The site on this Roadblock/LC7 domain-containing protein posed a problem of mixed chemistry. Its largely helical surface placed leucine and methionine beside glutamates and asparagines, so a partner had to cover hydrocarbon while compensating polar groups for the water they lost. The partner examined here was a nanobody (VHH).

Target sequence: MADTSTSAERRTDSDRSLADVARESKPALTDSVGDTLVGIAAYENGEYSVPYRDSSASAQYTTADITAILENIQLEGMGIRAYEGHHGQALRATVRVYEETVTVVVPVTETTGLVAVLQNDGAHDPYDVIQTLEDAAFER

Starting nanobody: QLQLVESGGGLVQAGGSMRLSCAASGSPPNYMSGWHRQAPGKQRELVAAIGDRSTYYDDSVKGRFTISRDNTKNTVYLQMNSLKVEDTAVYYCARLVLDPKGEFYWGQGTQVTVSS

A model of the two together, with the target as the first chain:
């Protein structure tokens, strides 16, 4: 009974790495948010990939900086599972809105997920980005 | 298989300091470690976490708490300074093993009580 209230887990295509999924999601993300797209990344069990980054918009970050940011995103994820158990619902996404950027994270498992970063121009709906990442990660 | 044992909790006055330890049995290859806390009537929350390249702190503890690890002792620490009554909780250590299964392991918890 309590187990029926656990979050619905979304299914993935086990034949594709998340790095490939992230890379292949770029056209759809570009259709959704245009030139505001700053980067696309994946984290997979302590391994990190960045198949796309806009060199101009991300020039202030080294590869080591980006890897540390992706690790930090995974570290924050350590707290989510306990909270999901209380609510009986899966966490679909987290969104962080900074002055200049918006970071969208779609977790796929406890230790894997997709990340998109866009410039914060106030004009784009994070739900469109969430949906695009979910469409890329699940049931493809 | 992996067992985590917390220690170091107890009673402390507000403004005081305390260090929690989390010793692990076993030797997983790669891991991330975290400290969570649960106050009476509240949800368990992540307080701090540590990986190979970075640390994470909840905003409520930044500048007061420091997570660290000693791989030779297979132990993770939480140094808590400038303690507040609001920090009163049961503190749990957690370890996430970085392998394809991504298994979480939890300690049994240690009580921290901060009196005014």
């Amino acid at each position: 009974m309590a187990d029926t209230s656990t979050s619905a887990e979304r299914r993935t295509d086990s034949d594709r790495s998340l790095a490939d999924v992230a890379r292949e999601s770029k056209p759809a993300l570009t259709d959704s948010v245009g030139d505001t797209l700053v980067g696309i990344a994946a984290y997979e069990n302590g391994e990190y990939s960045v198949p796309y980054r806009d060199s101009s918009a991300s020039a202030q970050y080294t590869t080591a900086d980006i890897t540390a940011i992706l690790e930090n995103i995974q570290l924050e994820g350590m707290g989510i599972r306990a909270y999901e158990g209380h609510h009986g619902q899966a966490l679909r996404a987290t969104v962080r809105v900074y002055e200049e950027t918006v970071t969208v994270v779609v977790p796929v498992t406890e230790t894997t997920g997709l990340v998109a970063v866009l410039q914060n121009d106030g004009a784009h709906d994070p739900y469109d980005v969430i949906q695009t990442l979910e469409d890329a990660a699940f049931e493809r | 298989q992996l067992q985590l044992v917390e220690s170091g909790g107890g009673l402390v006055q507000a403004g005081g300091s305390m260090r929690l330890s989390c010793a692990a049995s076993g030797s997983p290859p790669n891991y991330m470690s975290g400290w969570h806390r649960q106050a009476p009537g509240k949800q368990r929350e992540l307080v701090a976490a540590i990986g190979d390249r970075s640390t994470y702190y909840d905003d409520s503890v930044k500048g007061r708490f420091t997570i660290s690890r000693d791989n030779t002792k297979n132990t993770v620490y939480l140094q808590m300074n400038s303690l507040k009554v609001e920090d009163t909780a049961v503190y749990y250590c957690a370890r996430l093993v970085l392998d394809p299964k991504g298994e979480f392991y939890w300690g049994q918890g240690t009580q921290v009580t901060v009196s005014s």

Every structure and every effect on binding was computed by prediction, and none was measured. Numbering is sequential along each chain and follows no antibody scheme.

At the start, nanobody CDR2 residues 52 to 55 hydrogen-bonded to target Glu71 and Asn72, while nanobody Met32, Ala49 and Tyr56 gathered around target Leu75. CDR3 reached target Met78. Each design below made replacements in the running best, initially this nanobody.

The design p.Ala49Met was inferior by the score. In CDR2, Ala49 had rested its methyl group against target Leu75. The methionine variant could not be placed reliably, so crowding by the longer side chain was only an inference.

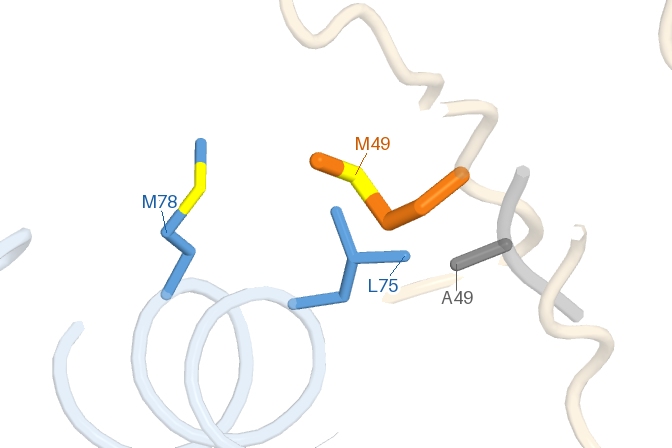
Replacement p.Ala49Met near target Leu75 and Met78, with the old side chain gray, the new one orange and target residues blue. These views use one predicted model apiece and draw its polar contacts as dashes; a bond that most other predictions lack is treated as absent in the text.

The pair p.Ser33Thr + p.Arg53Tyr was predicted to boost binding and became the running best. CDR1 position 33 only grazed target Met78, before and after. In CDR2, Tyr53 gave up arginine's salt bridge to target Glu71, kept the backbone hydrogen bond to it, and added target Ala68 to its packing against Thr67 and Glu71. Elsewhere, nanobody Gln43 reached target Gly85, and nanobody Pro100 gained a backbone hydrogen bond to target Asn45. A ring lying against the helix may have outweighed the ion pair, but neither replacement was tested alone.

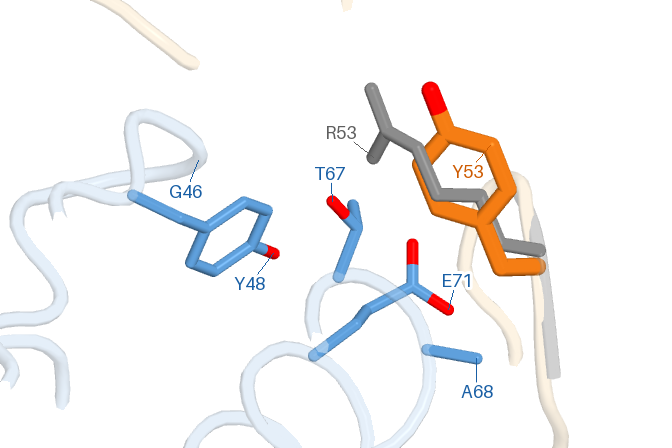
Replacement p.Arg53Tyr with target Gly46, Tyr48, Thr67, Ala68 and Glu71.

With p.Tyr53Phe + p.Pro100Leu, predicted affinity was lower. Phe53 reproduced the tyrosine's contacts, and Leu100 in CDR3 retained the backbone bond to target Asn45, although nanobody Leu98 lost its packing there. Either the missing hydroxyl or a loop freed from proline's constraint could have been responsible.

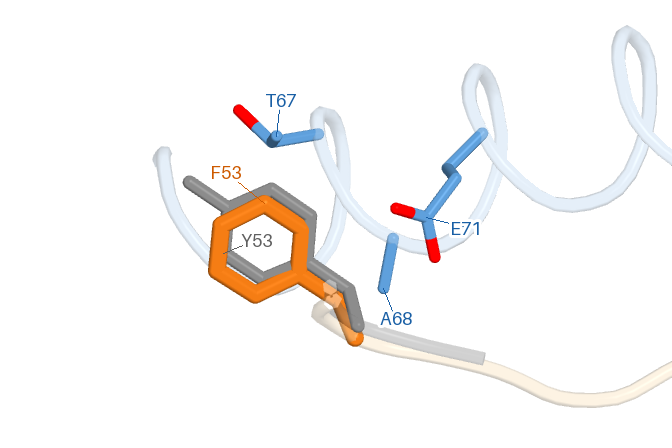
Replacement p.Tyr53Phe beside target Thr67, Ala68 and Glu71.

The CDR1 replacement p.Met32Leu left predicted affinity essentially unchanged and was not carried forward. Leucine met target Glu71, Gln74 and Leu75 as methionine had, and nanobody Ser54 picked up contact with target Asn72. Either of these similarly sized hydrophobic side chains apparently served.

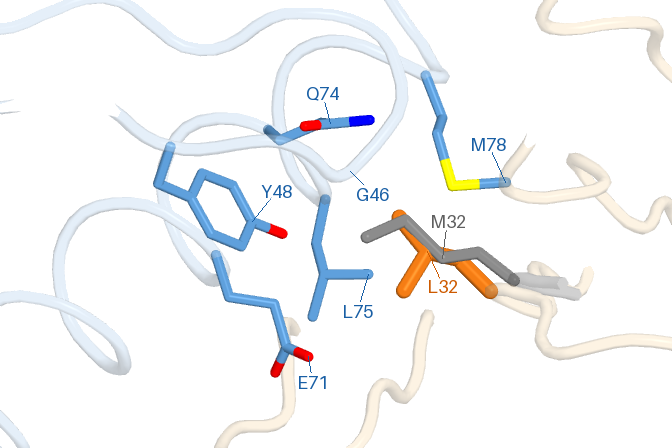
Replacement p.Met32Leu among target residues including Glu71, Gln74, Leu75 and Met78.

The design p.Tyr53Gly + p.Thr55Met was far inferior by the score. Tyr53 had covered target Thr67, Ala68 and Glu71, and the backbone of nanobody Thr55 had bonded to target Asn72. No dependable pose emerged for the variant. Glycine removed the ring and may have loosened CDR2, but its effect could not be separated from methionine's.

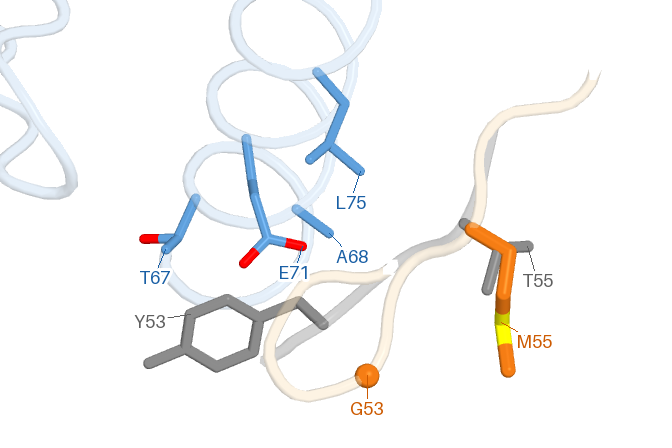
Replacements p.Tyr53Gly + p.Thr55Met laid onto the earlier pose, with target Thr67, Ala68, Glu71 and Leu75.

Combining p.Gly34Glu + p.Ser54Leu was predicted to diminish binding greatly. Gly34 in CDR1 had scarcely reached target Met78, whereas Ser54 in CDR2 had bonded to target Glu71 through both backbone and hydroxyl. The new geometry was uncertain; a charge beside methionine and the loss of a small hydrogen-bond donor were both plausible costs.

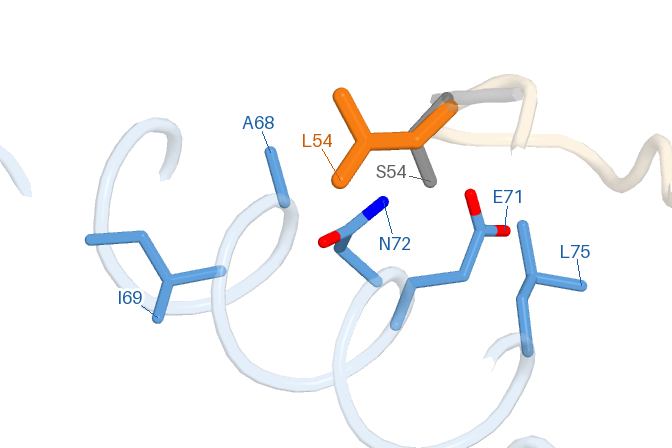
Replacement p.Ser54Leu laid onto the earlier pose, with target Ala68, Ile69, Glu71, Asn72 and Leu75.

For p.Tyr53Gly + p.Ser54Leu, predicted affinity was much lower. This design removed both the ring and the hydroxyl that had engaged target Glu71, and it yielded no trustworthy arrangement. The result suggested that this stretch of CDR2 was an anchor, without showing which side chain mattered more.

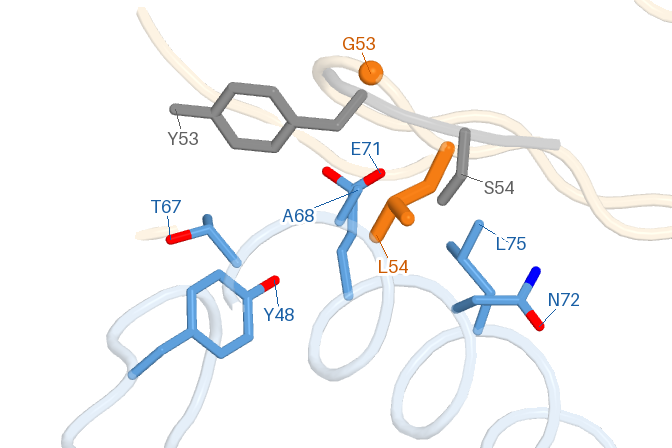
Replacements p.Tyr53Gly + p.Ser54Leu on the earlier pose, near target Thr67, Ala68, Glu71 and Asn72.

The single replacement p.Gly34Met was predicted to diminish binding. Methionine made real contact with target Met78, which glycine had only brushed, but nanobody Ala49 parted from target Leu75. Filling one space seemed to have disturbed the fit nearby.

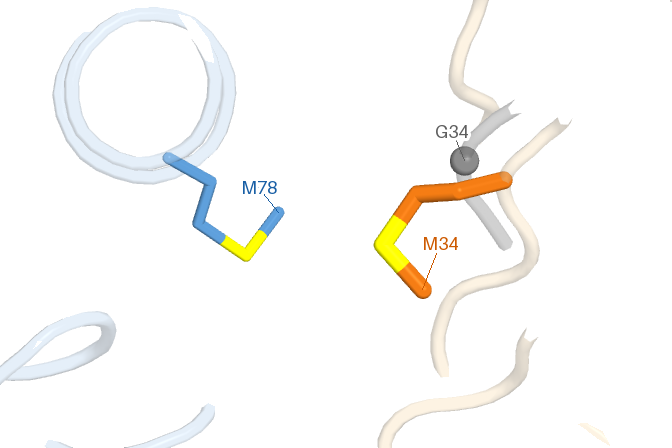
Replacement p.Gly34Met next to target Met78.

In CDR2, p.Tyr56Asn was inferior by the score. The tyrosine had lain against target Leu75 and Glu76. Asparagine hydrogen-bonded to target Asn72 and Glu76 and touched Asn72 and Leu75, while nanobody Thr55 lost its backbone bond to Asn72. The new polar contacts, which carry a desolvation cost, probably failed to repay the loss of the ring and that bond.

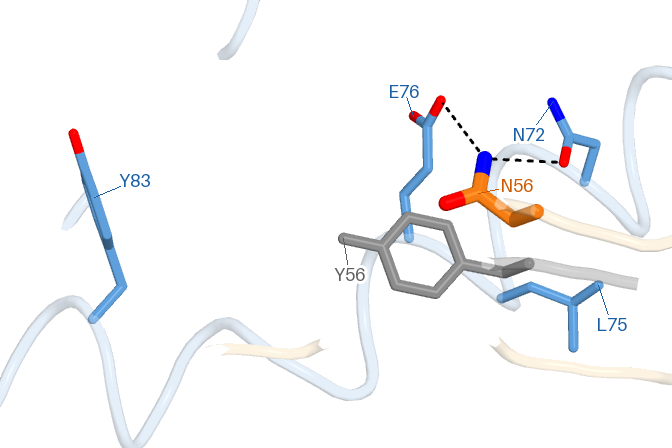
Replacement p.Tyr56Asn with target Asn72, Leu75, Glu76 and Tyr83.

In CDR3, p.Phe104Glu was superior by the score and joined Thr33 and Tyr53 in the running best. Phenylalanine had contacted target Met78, Glu110 and Thr111; glutamate merely skimmed Met78. The gains lay in CDR2, where Tyr53 reached target Tyr48, and Ser54 both touched target Ala68 and bonded to its backbone. Nanobody Gln43 and Leu46 lost contact with target Gly85 and Met78, respectively, and nanobody Pro100 lost its bond to target Asn45. Removing the ring may have let CDR2 settle more closely, since the glutamate's own contacts did not explain the result.

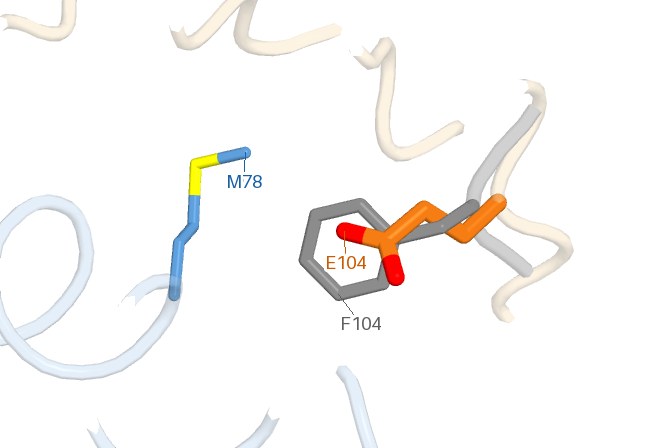
Replacement p.Phe104Glu near target Met78, with the old binder laid onto the new pose.

Predicted affinity with p.Gly51Lys was far lower. This CDR2 glycine had made only marginal contact with target Glu71 and Leu75. Lysine lay against both and formed a salt bridge to Glu71, and further contacts appeared elsewhere. However, nanobody Asp52 lost its backbone bond to Glu71, and nanobody Tyr53 left target Tyr48 and Thr67. The added bulk probably displaced the loop at a cost that charge pairing could not recover.

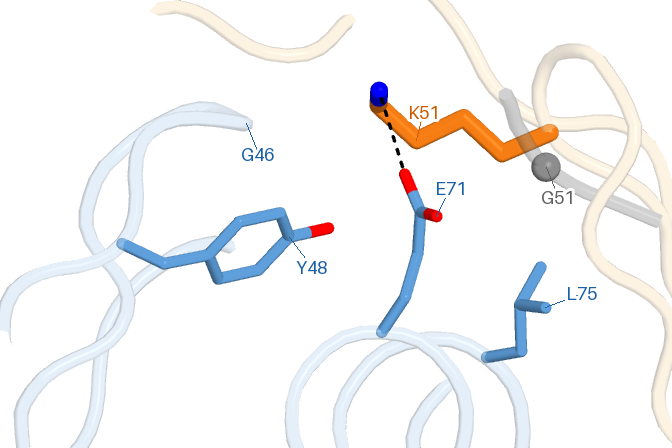
Replacement p.Gly51Lys with target Gly46, Tyr48, Glu71 and Leu75.

The design p.Gly34Ala + p.Ser54Val was predicted to diminish binding sharply. Alanine added a methyl where glycine had lain near target Met78, and valine lacked the hydroxyl that had bonded to target Ala68 and Glu71. With no secure pose and two simultaneous replacements, the cause remained unassigned.

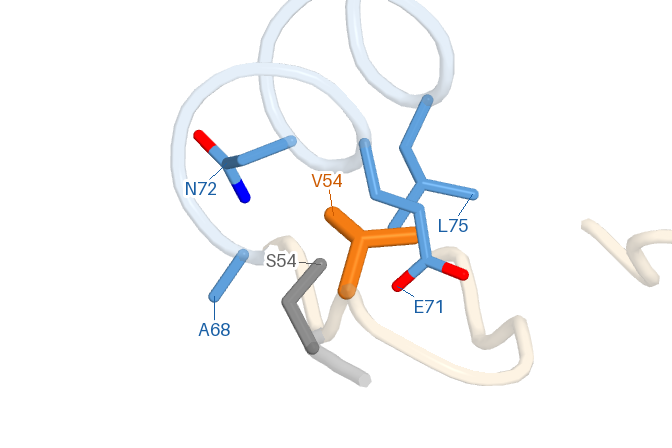
Replacement p.Ser54Val laid onto the earlier pose, with target Ala68, Glu71, Asn72 and Leu75.

The pair p.Thr33Trp + p.Asp52Pro proved far inferior by the score. Thr33 had hardly met target Met78, while the backbone of nanobody Asp52 had bonded to target Glu71. Proline has no amide hydrogen to donate and restricts loop shape, and tryptophan may have crowded CDR1. Both explanations stayed tentative because the complex was not modelled with confidence.

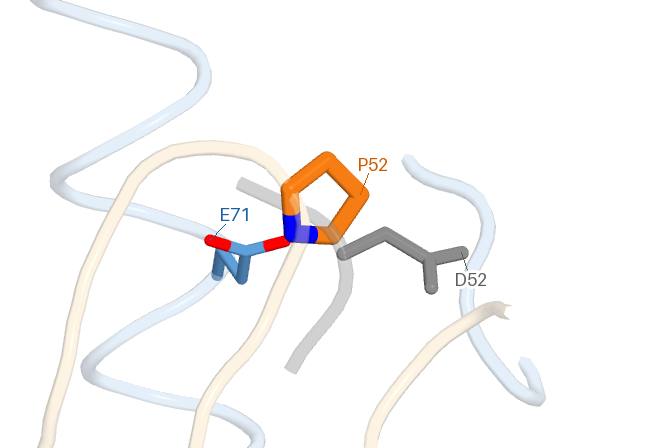
Replacement p.Asp52Pro beside target Glu71.

With p.Ser54Thr, predicted affinity was about the same, and serine was retained. Threonine kept the backbone bond to target Glu71 and packed against target Ala68, Glu71 and Asn72, but made neither of serine's side-chain hydrogen bonds. Those bonds therefore appeared exchangeable for close packing by a compact residue.

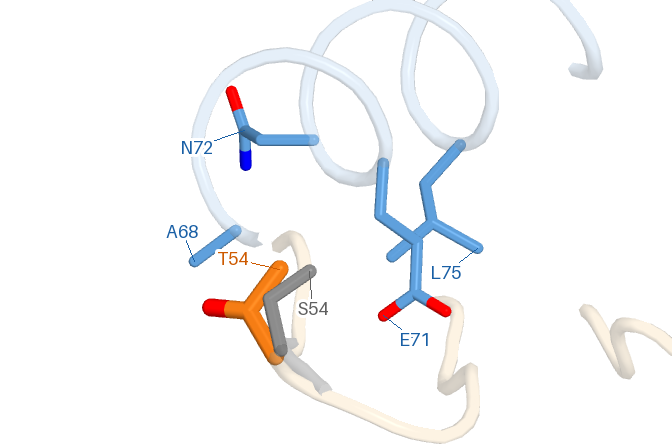
Replacement p.Ser54Thr with target Ala68, Glu71, Asn72 and Leu75.

The replacement p.Gly51Val gave a much lower predicted affinity. It put a branched side chain where glycine had just reached target Glu71 and Leu75, and its placement was unresolved. Together with the lysine result, this suggested that position 51 needed glycine's small size or backbone freedom.

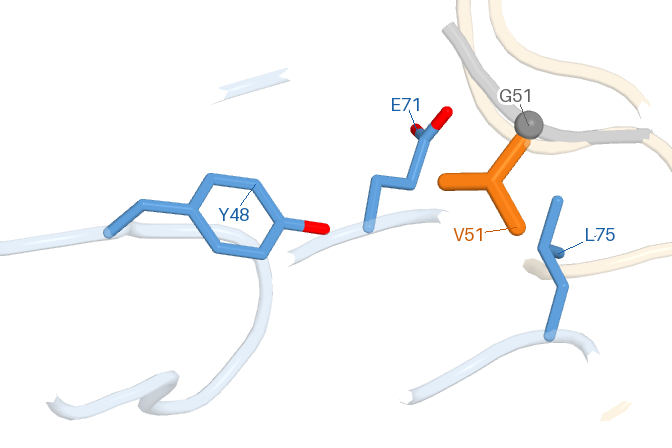
Replacement p.Gly51Val laid onto the earlier pose, with target Tyr48, Glu71 and Leu75.

The design p.Ser54Asn was inferior by the score. Asparagine preserved the hydrogen bonds to target Ala68 and Glu71, but its packing moved from Ala68 to Asn72 and the pose shifted. Although CDR3 gained contacts with target Asn45, nanobody Gln43, Ala49 and Tyr53 lost their packing against target His86, Leu75 and Tyr48, respectively. The larger amide seemed to satisfy its neighbours at the expense of the wider fit.

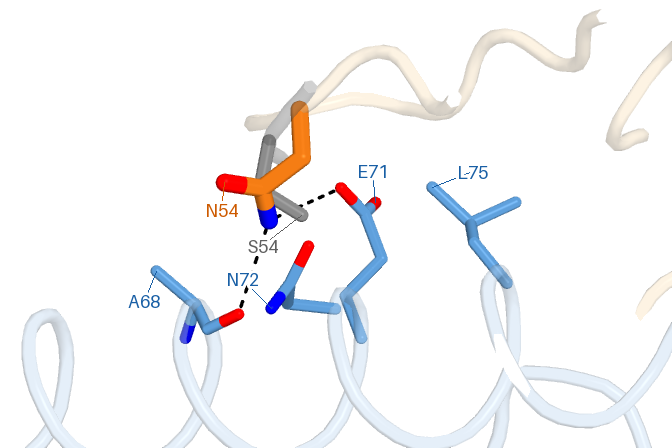
Replacement p.Ser54Asn with target Ala68, Glu71, Asn72 and Leu75.

The best design overall carried p.Ser33Thr + p.Arg53Tyr + p.Phe104Glu. It was far superior to the start by the score, and its interface was predicted with moderate confidence.

Final nanobody: QLQLVESGGGLVQAGGSMRLSCAASGSPPNYMTGWHRQAPGKQRELVAAIGDYSTYYDDSVKGRFTISRDNTKNTVYLQMNSLKVEDTAVYYCARLVLDPKGEEYWGQGTQVTVSS

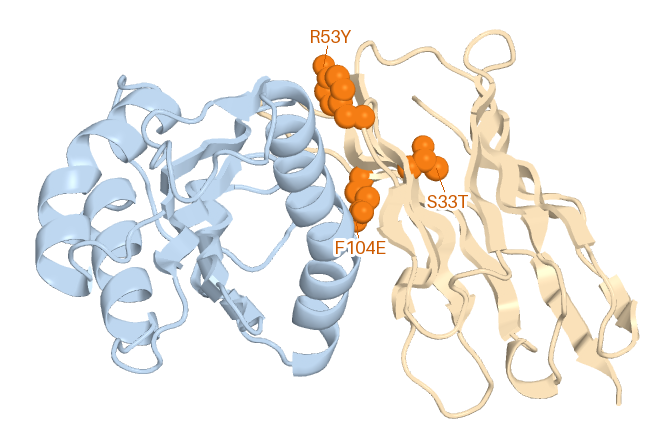
The whole final complex, with the target pale blue, the nanobody pale orange and side chains differing from the start as orange spheres.

The predictions favored a binder whose CDR2 lay close along the target helix, with the backbone of residues 52 to 55 bonded to target Glu71 and Asn72. Within that loop they favored glycine at 51, tyrosine at 53 (introduced together with Thr33), and a compact serine or threonine at 54. Around target Leu75, the preferred nanobody residues were a small Ala49, an aromatic Tyr56, and methionine or leucine at 32. Near target Met78, nanobody Leu96 supplied packing, glycine remained best at 34, and glutamate surpassed phenylalanine at 104. The predictions disfavored added bulk at 34, 49 and 51, asparagine at 54 or 56, and the paired designs containing Pro52, Gly53 or a purely aliphatic residue at 54. New salt bridges or hydrogen bonds brought no predicted benefit when they cost CDR2 its backbone bonds to the helix.